Shaping a Minibinder for an SCP2 Domain

The site on this SCP2 domain-containing protein from Bacillales poses a mixed chemical problem. Methionine, phenylalanine and leucine side chains lie close to serines, glutamates and lysines, so a binder must cover nonpolar surface while leaving polar groups with partners or access to water. Nothing here comes from a binding experiment: all structures and effects are computed predictions.

Target sequence: MSEVWSRMTTAMNANPDPIQNENVRYEFQLKEGEAKQLVLKHGEASIEEAGSGEPNCTLKLSEKDLVKMIEGDLSASGAFMFGKLKVEGKMGYALKLESLLSEYTF

Starting minibinder, 71 residues: NNEDDDNKEINFDVDKLVRINERILRKFPLAELQRAHARLVRAIPLMGKHNKRIYRRLLKVFEKVIAAKAQ

In silico complex, binder last:
């Protein structure tokens, strides 16, 4: 299991102001086979198993690229344009995630 | 139907996203930016209306960075 999930939730729960009003479910499907859902609700961030709920947005990418995204070295929109990220669902959710990630140092 | 609603319920600062991408994209090699730009030009016509609008704006960011690096 990748460490990226705990990195995201630890940072977001330590500083919930940017996610205070979020009510969204992101599914990440890593090319290495792991899949998880990031749930932002009531000012809290949690990780659930894929399939736990209906995602607003599904992001398909490599683990390495997800790590680059949370470290600020790759944007979700850039990753899509480079062919590194596929998005299912409303792209606006993926762009919102990009903005939320920029508020944190993971 | 959904293409018109993609961003209505989602509140975010598009100008901030443009600035973030300008900063990050300047770190990438010109050739990689040009390949990604070409890929996006081909992909945009296949998107829903909301996604087209957003990605056309991001396409302009790619073009700006490419022009700056090509000098």
């Amino acid at each position: 299991m990748s460490e990226v999930w705990s990195r995201m939730t630890t940072a977001m729960n330590a500083n919930p102001d940017p996610i205070q009003n979020e009510n969204v479910r992101y599914e990440f499907q890593l090319k290495e086979g792991e899949a998880k859902q990031l749930v932002l609700k009531h000012g809290e961030a949690s990780i659930e198993e894929a399939g736990s709920g209906e995602p607003n947005c599904t992001l398909k990418l490599s683990e390495k690229d997800l790590v680059k995204m949370i470290e600020g070295d790759l944007s979700a929109s850039g990753a899509f344009m480079f062919g590194k990220l596929k998005v299912e669902g409303k792209m606006g959710y993926a762009l919102k995630l990009e903005s939320l990630l920029s508020e944190y140092t993971f | 139907n959904n293409e018109d609603d993609d961003n209505k319920e989602i509140n975010f600062d598009v100008d901030k996203l443009v600035r973030i991408n300008e900063r990050i994209l300047r770190k990438f090699p010109l050739a990689e930016l040009q390949r990604a730009h070409a890929r996006l030009v081909r992909a945009i016509p296949l998107m829903g209306k909301h996604n087209k609008r957003i990605y056309r704006r991001l396409l302009k960011v790619f073009e700006k960075v490419i022009a700056a690096k090509a000098q």

Each step makes one change to the template, the highest-ranking binder so far, and is judged against it. A change is carried forward only if it ranks higher.

Problem 1. What happens with Tyr55Phe, which removes a hydroxyl from the binder's third helix?

Solution. The design ranks far higher and becomes the template. Phe55 keeps tyrosine's contacts with target Phe80, Met81 and Met91 and adds Leu95, while binder Phe12 picks up target Gly92. This nonpolar patch probably suits a ring with no hydroxyl to bury.

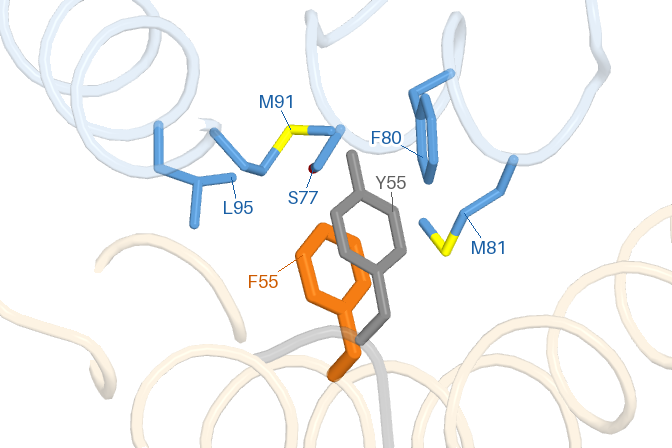
Tyr55Phe, with the old side chain gray, the new one orange, and target Ser77, Phe80, Met81, Met91 and Leu95 blue. Each close-up shows one of several predicted models, with close polar atoms joined by dashes; the discussion ignores those that don't recur across predictions.

Problem 2. How does Ile54Lys, next door in the same helix, fare?

Solution. It is predicted to be strongly deleterious. Ile54 rests against target Leu95, whereas lysine only grazes Leu95 and Gly92, and binder Asn51 loses target Met91. Trading nonpolar packing for a charge is the likely cost.

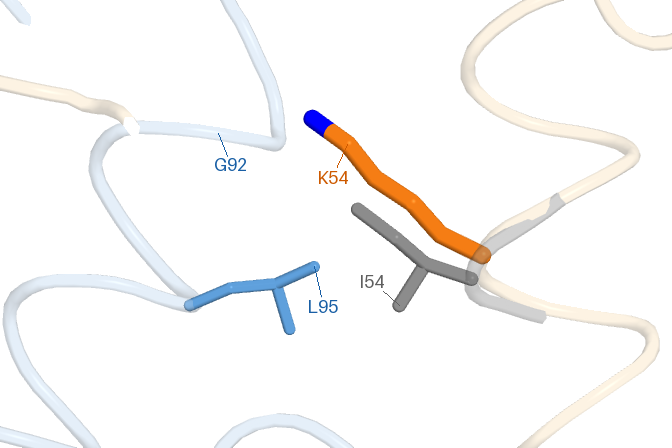
Ile54Lys beside target Gly92 and Leu95.

Problem 3. What does Ile20Lys do in the first helix?

Solution. The change is predicted to be neutral. Either side chain touches target Ser102. Binder Lys16 loses hydrogen bonds to target Ser102 and the Ser99 backbone, so these seem either dispensable or compensated.

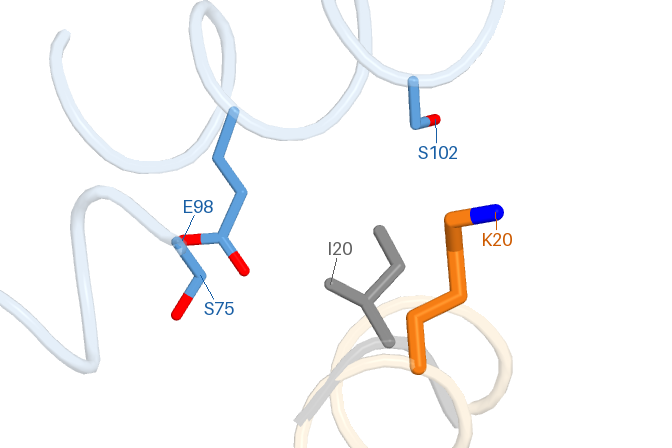
Ile20Lys with target Ser75, Glu98 and Ser102.

Problem 4. Where does Ile10Trp, in the loop before the first helix, rank?

Solution. It ranks lower. Both residues contact target Lys90, Gly92 and Tyr93. Binder Lys8 gains target Tyr93, but binder Phe12 loses Gly92 and Lys16 loses its bond to the target's Ser99 backbone. Those losses also accompany neutral Ile20Lys, so the contacts offer no clear explanation.

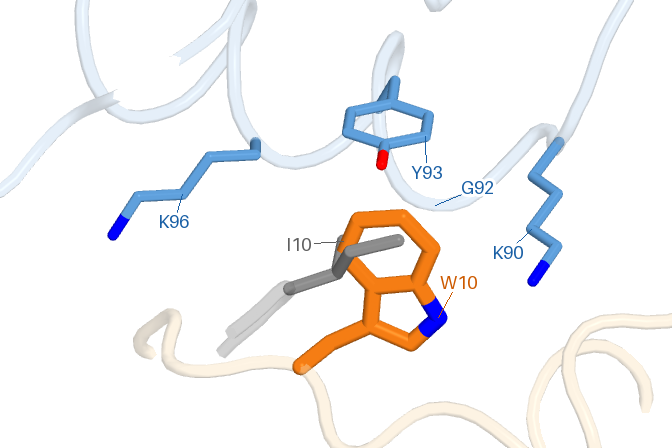
Ile10Trp near target Lys90, Gly92, Tyr93 and Lys96.

Problem 5. Phe28Trp enlarges a ring in the loop after the first helix. What follows?

Solution. The variant ranks far lower. Tryptophan retains target Leu74 and Phe82 and also reaches Lys84, but losses elsewhere include the salt bridge from binder Lys27 to target Asp73. The bigger ring may unsettle the local fit despite its added contact.

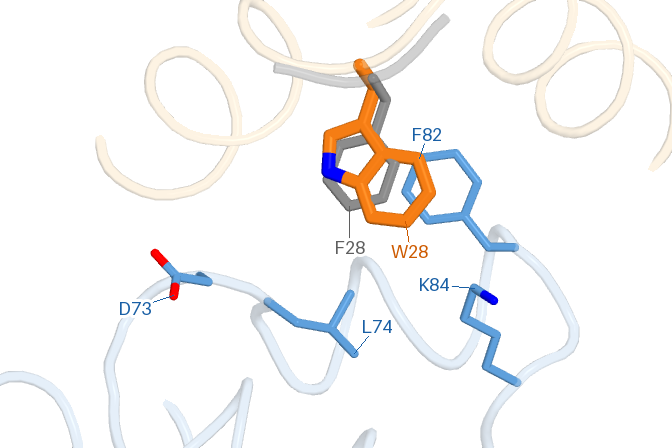
Phe28Trp with target Asp73, Leu74, Phe82 and Lys84.

Problem 6. What is the effect of Lys16Tyr in the first helix?

Solution. A strongly deleterious effect is predicted. Lysine forms a salt bridge with target Glu103 and hydrogen bonds with Ser99 and Ser102; tyrosine engages only Ser102. Binder Asn21 also loses its hydrogen bond to target Glu98. A flexible, positive side chain appears better matched to this acidic, polar stretch.

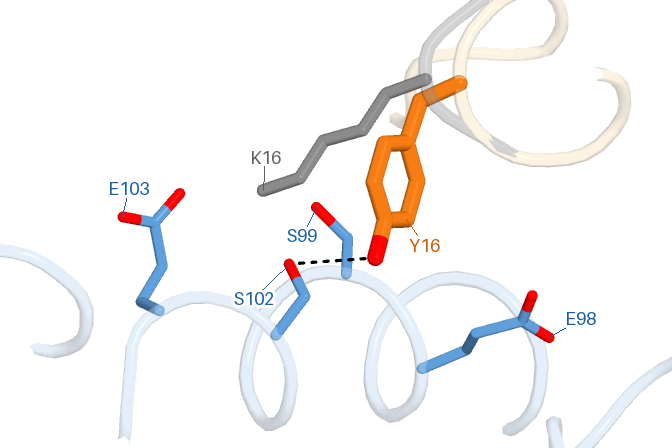
Lys16Tyr alongside target Glu98, Ser99, Ser102 and Glu103.

Problem 7. How does a tyrosine one turn further along, Ile20Tyr, compare with the template?

Solution. The two rank about level. Isoleucine touches target Ser102, and tyrosine extends to Ser75 and Glu98 as well, while binder Lys16 loses the same hydrogen bonds as in step 3. Wider contact brings no evident net gain.

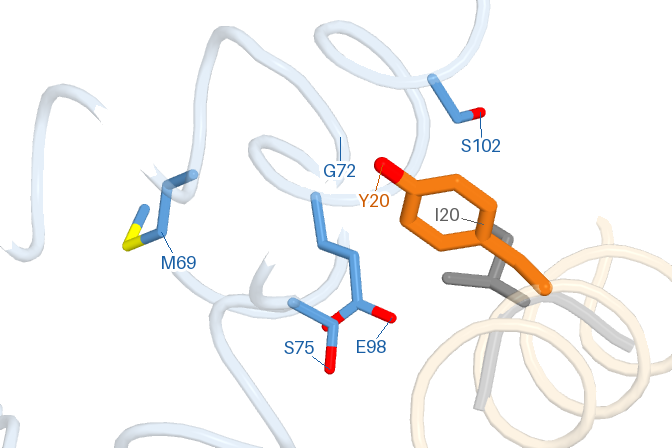
Ile20Tyr with target residues including Ser75, Glu98 and Ser102.

Problem 8. Ile24Ala shortens a side chain in the first helix. How does it rank?

Solution. It ranks far lower. Isoleucine lies across target Asp73, Leu74 and Ser75, while alanine makes no lasting contact. A methyl group is presumably too short to reach this target loop, and a new contact between binder Ile20 and target Glu98 does not compensate.

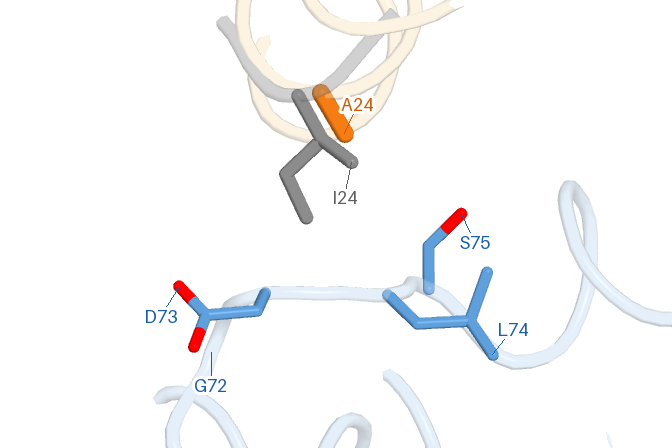
Ile24Ala opposite target Gly72, Asp73, Leu74 and Ser75.

Problem 9. What comes of Phe28Leu, between the first two helices?

Solution. The change is predicted to be strongly deleterious. Leucine keeps target Phe82 but lets go of Leu74, and the salt bridges from binder Lys27 and Glu32 to target Asp73 and Lys84, respectively, disappear. Together with step 5, this suggests a space fitted to phenylalanine's size and shape.

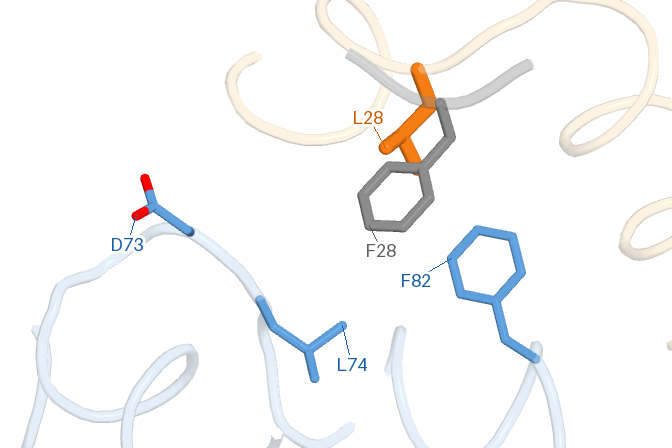
Phe28Leu near target Asp73, Leu74 and Phe82.

Problem 10. How does the binder's opening loop respond to Asn11Trp?

Solution. The predicted effect is neutral. Both residues use their backbone to hydrogen-bond with target Lys96, which probably explains why such a different side chain matters so little.

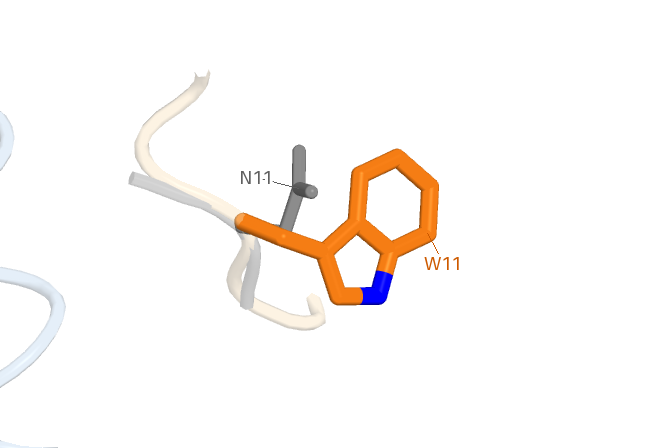
Asn11Trp, with no target residue near enough to draw.

Problem 11. What does Leu33Phe do in the second helix?

Solution. This design ranks lower. Leucine and phenylalanine both meet target Phe82, and the only contact lost is the hydrogen bond from binder Lys16 to the target's Ser99 backbone. Crowding is possible, but the contacts do not establish a cause.

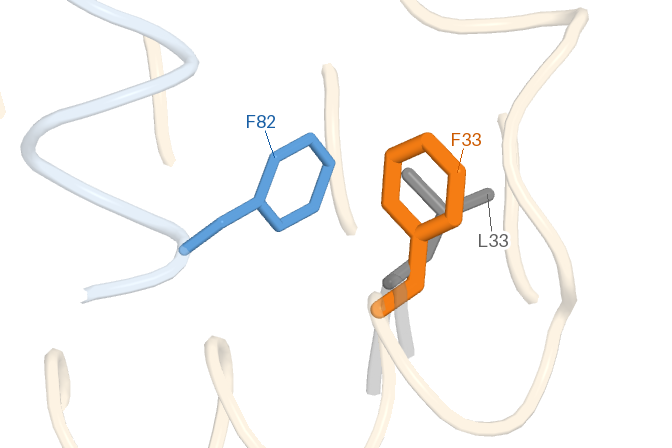
Leu33Phe beside target Phe82.

Problem 12. Ile20Arg places a guanidinium group on the first helix. What is the result?

Solution. It is predicted to be beneficial and joins Tyr55Phe in the template. Arginine touches target Ser102 as isoleucine does, while binder Lys16 loses its bonds to Ser102 and the Ser99 backbone. The neutral Ile20Lys shows the same pattern, so neither contacts nor charge alone explain the gain. Arginine's longer reach and broader charged group may suit nearby target Glu98.

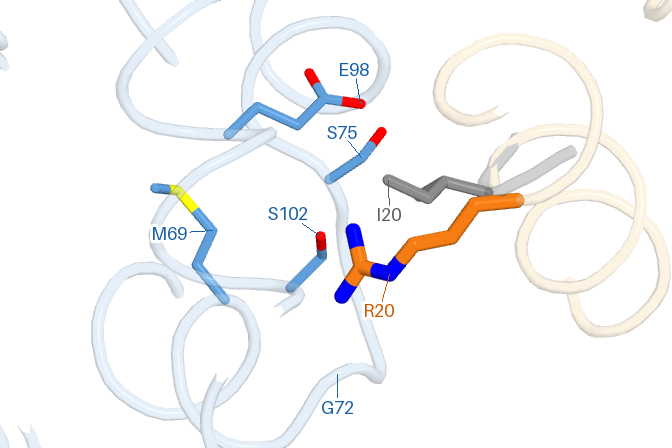
Ile20Arg with target residues including Ser75, Glu98 and Ser102.

Problem 13. Where does Asn51Met, in the third helix, rank?

Solution. It ranks about the same as the template. Asparagine contacts target Met91, and methionine adds Gly92 and Leu95. The contacts leave unexplained why this extra nonpolar coverage earns nothing.

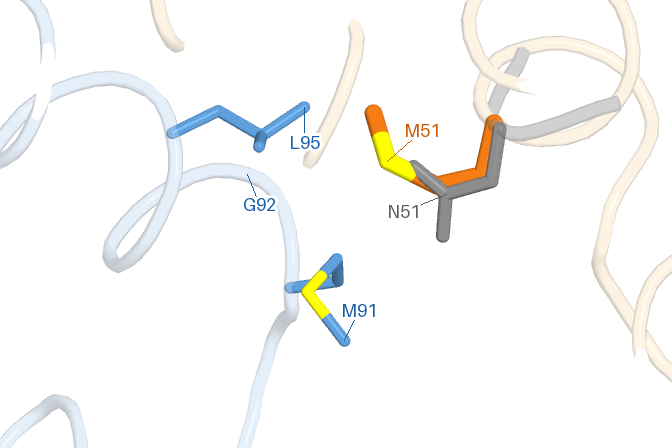
Asn51Met near target Met91, Gly92 and Leu95.

Problem 14. What happens when Phe12Glu puts an acid in the opening loop?

Solution. The design ranks far lower. Phenylalanine sits against target Leu95, Lys96 and Ser99, whereas glutamate finds no stable partner. Binder Ile10 also loses target Gly92, Tyr93 and Lys96, suggesting that the ring anchors this part of the loop. A new salt bridge from binder Arg20 to target Glu98 does not make up the loss.

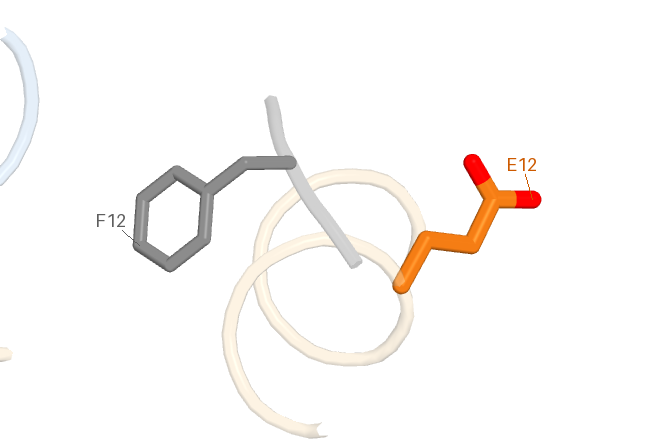
Phe12Glu, with the old binder laid onto the new pose and no target residue close enough to draw.

Problem 15. How does Asn11Tyr, in the same loop, fare?

Solution. It is predicted to be neutral. The backbone hydrogen bond to target Lys96 persists, and binder Asn7 gains contact with target Gly92. As in step 10, position 11 seems to contribute through its main chain.

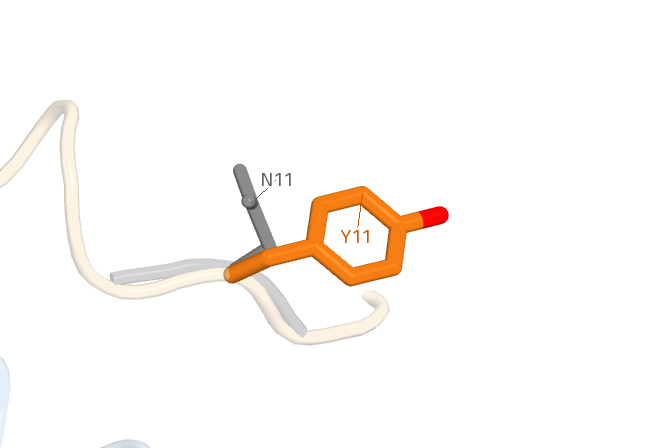
Asn11Tyr, with no target residue within drawing distance.

Problem 16. Phe62Leu removes a ring from the third helix. What is its effect?

Solution. The variant ranks higher and becomes the template. Phe62 presses against target Met81 and Phe82, while leucine only brushes Met81. Binder Leu25 and Ala36 now contact Met81 as binder Phe55 and Leu58 release it, and binder Arg39 reaches target Gly83. The smaller residue may let the helices settle more comfortably around Met81.

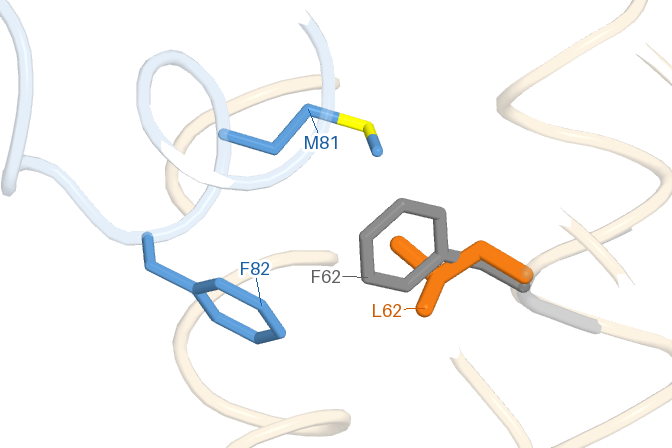
Phe62Leu opposite target Met81 and Phe82.

Problem 17. What does Lys27His do at the end of the first helix?

Solution. The ranking is essentially unchanged, so lysine stays. In this template Lys27 makes only glancing contact with target Asp73, and histidine has no persistent partner, so there is probably little to lose. Binder Arg39 gains contact with target Phe82.

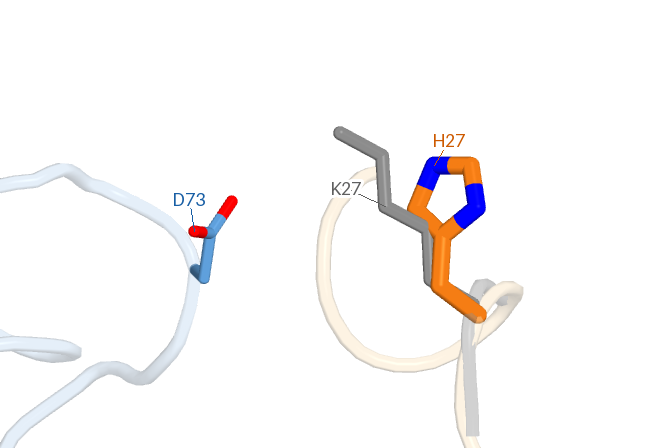
Lys27His near target Asp73.

The best design overall carries Tyr55Phe, Ile20Arg and Phe62Leu. It ranks far higher than the start, and its interface is predicted with confidence.

Final sequence: NNEDDDNKEINFDVDKLVRRNERILRKFPLAELQRAHARLVRAIPLMGKHNKRIFRRLLKVLEKVIAAKAQ

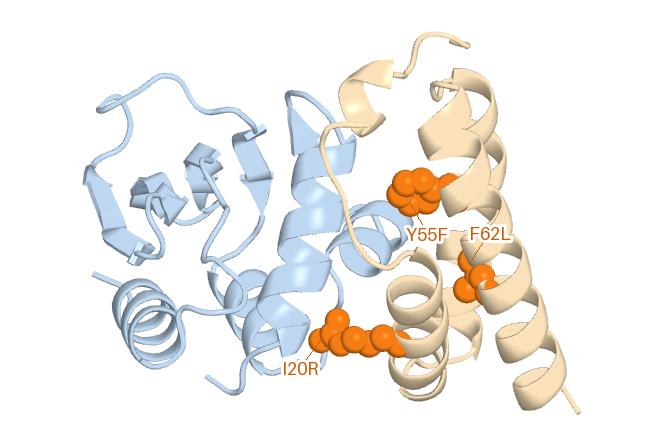
The final complex, with the target pale blue, the binder pale orange and side chains that differ from the start as orange spheres.

The predictions favor a binder that covers target Phe80, Met81, Phe82, Met91 and Leu95 with nonpolar side chains of well-matched size. On the binder, that means phenylalanine at 12, 28 and 55, isoleucine at 54, and leucine rather than phenylalanine at 33 and 62. Isoleucine is also preferred to tryptophan at 10 and to alanine at 24, although Ile24 is not among the final model's steady contacts.

At the polar edge, they favor binder Lys16 paired with target Glu103, and arginine at 20 beside target Ser102. Binder Asn21 hydrogen-bonds to target Ser75, Ser77 and Glu98, and binder Glu32 pairs with target Lys84, though neither binder residue is varied here. Binder positions 11, 27 and 51 tolerate the replacements tried. The predictions argue against charge at 12 or 54, a hydroxyl on the ring at 55, tyrosine at 16, shrinking 24 or 28, and added bulk at 10, 28 or 33.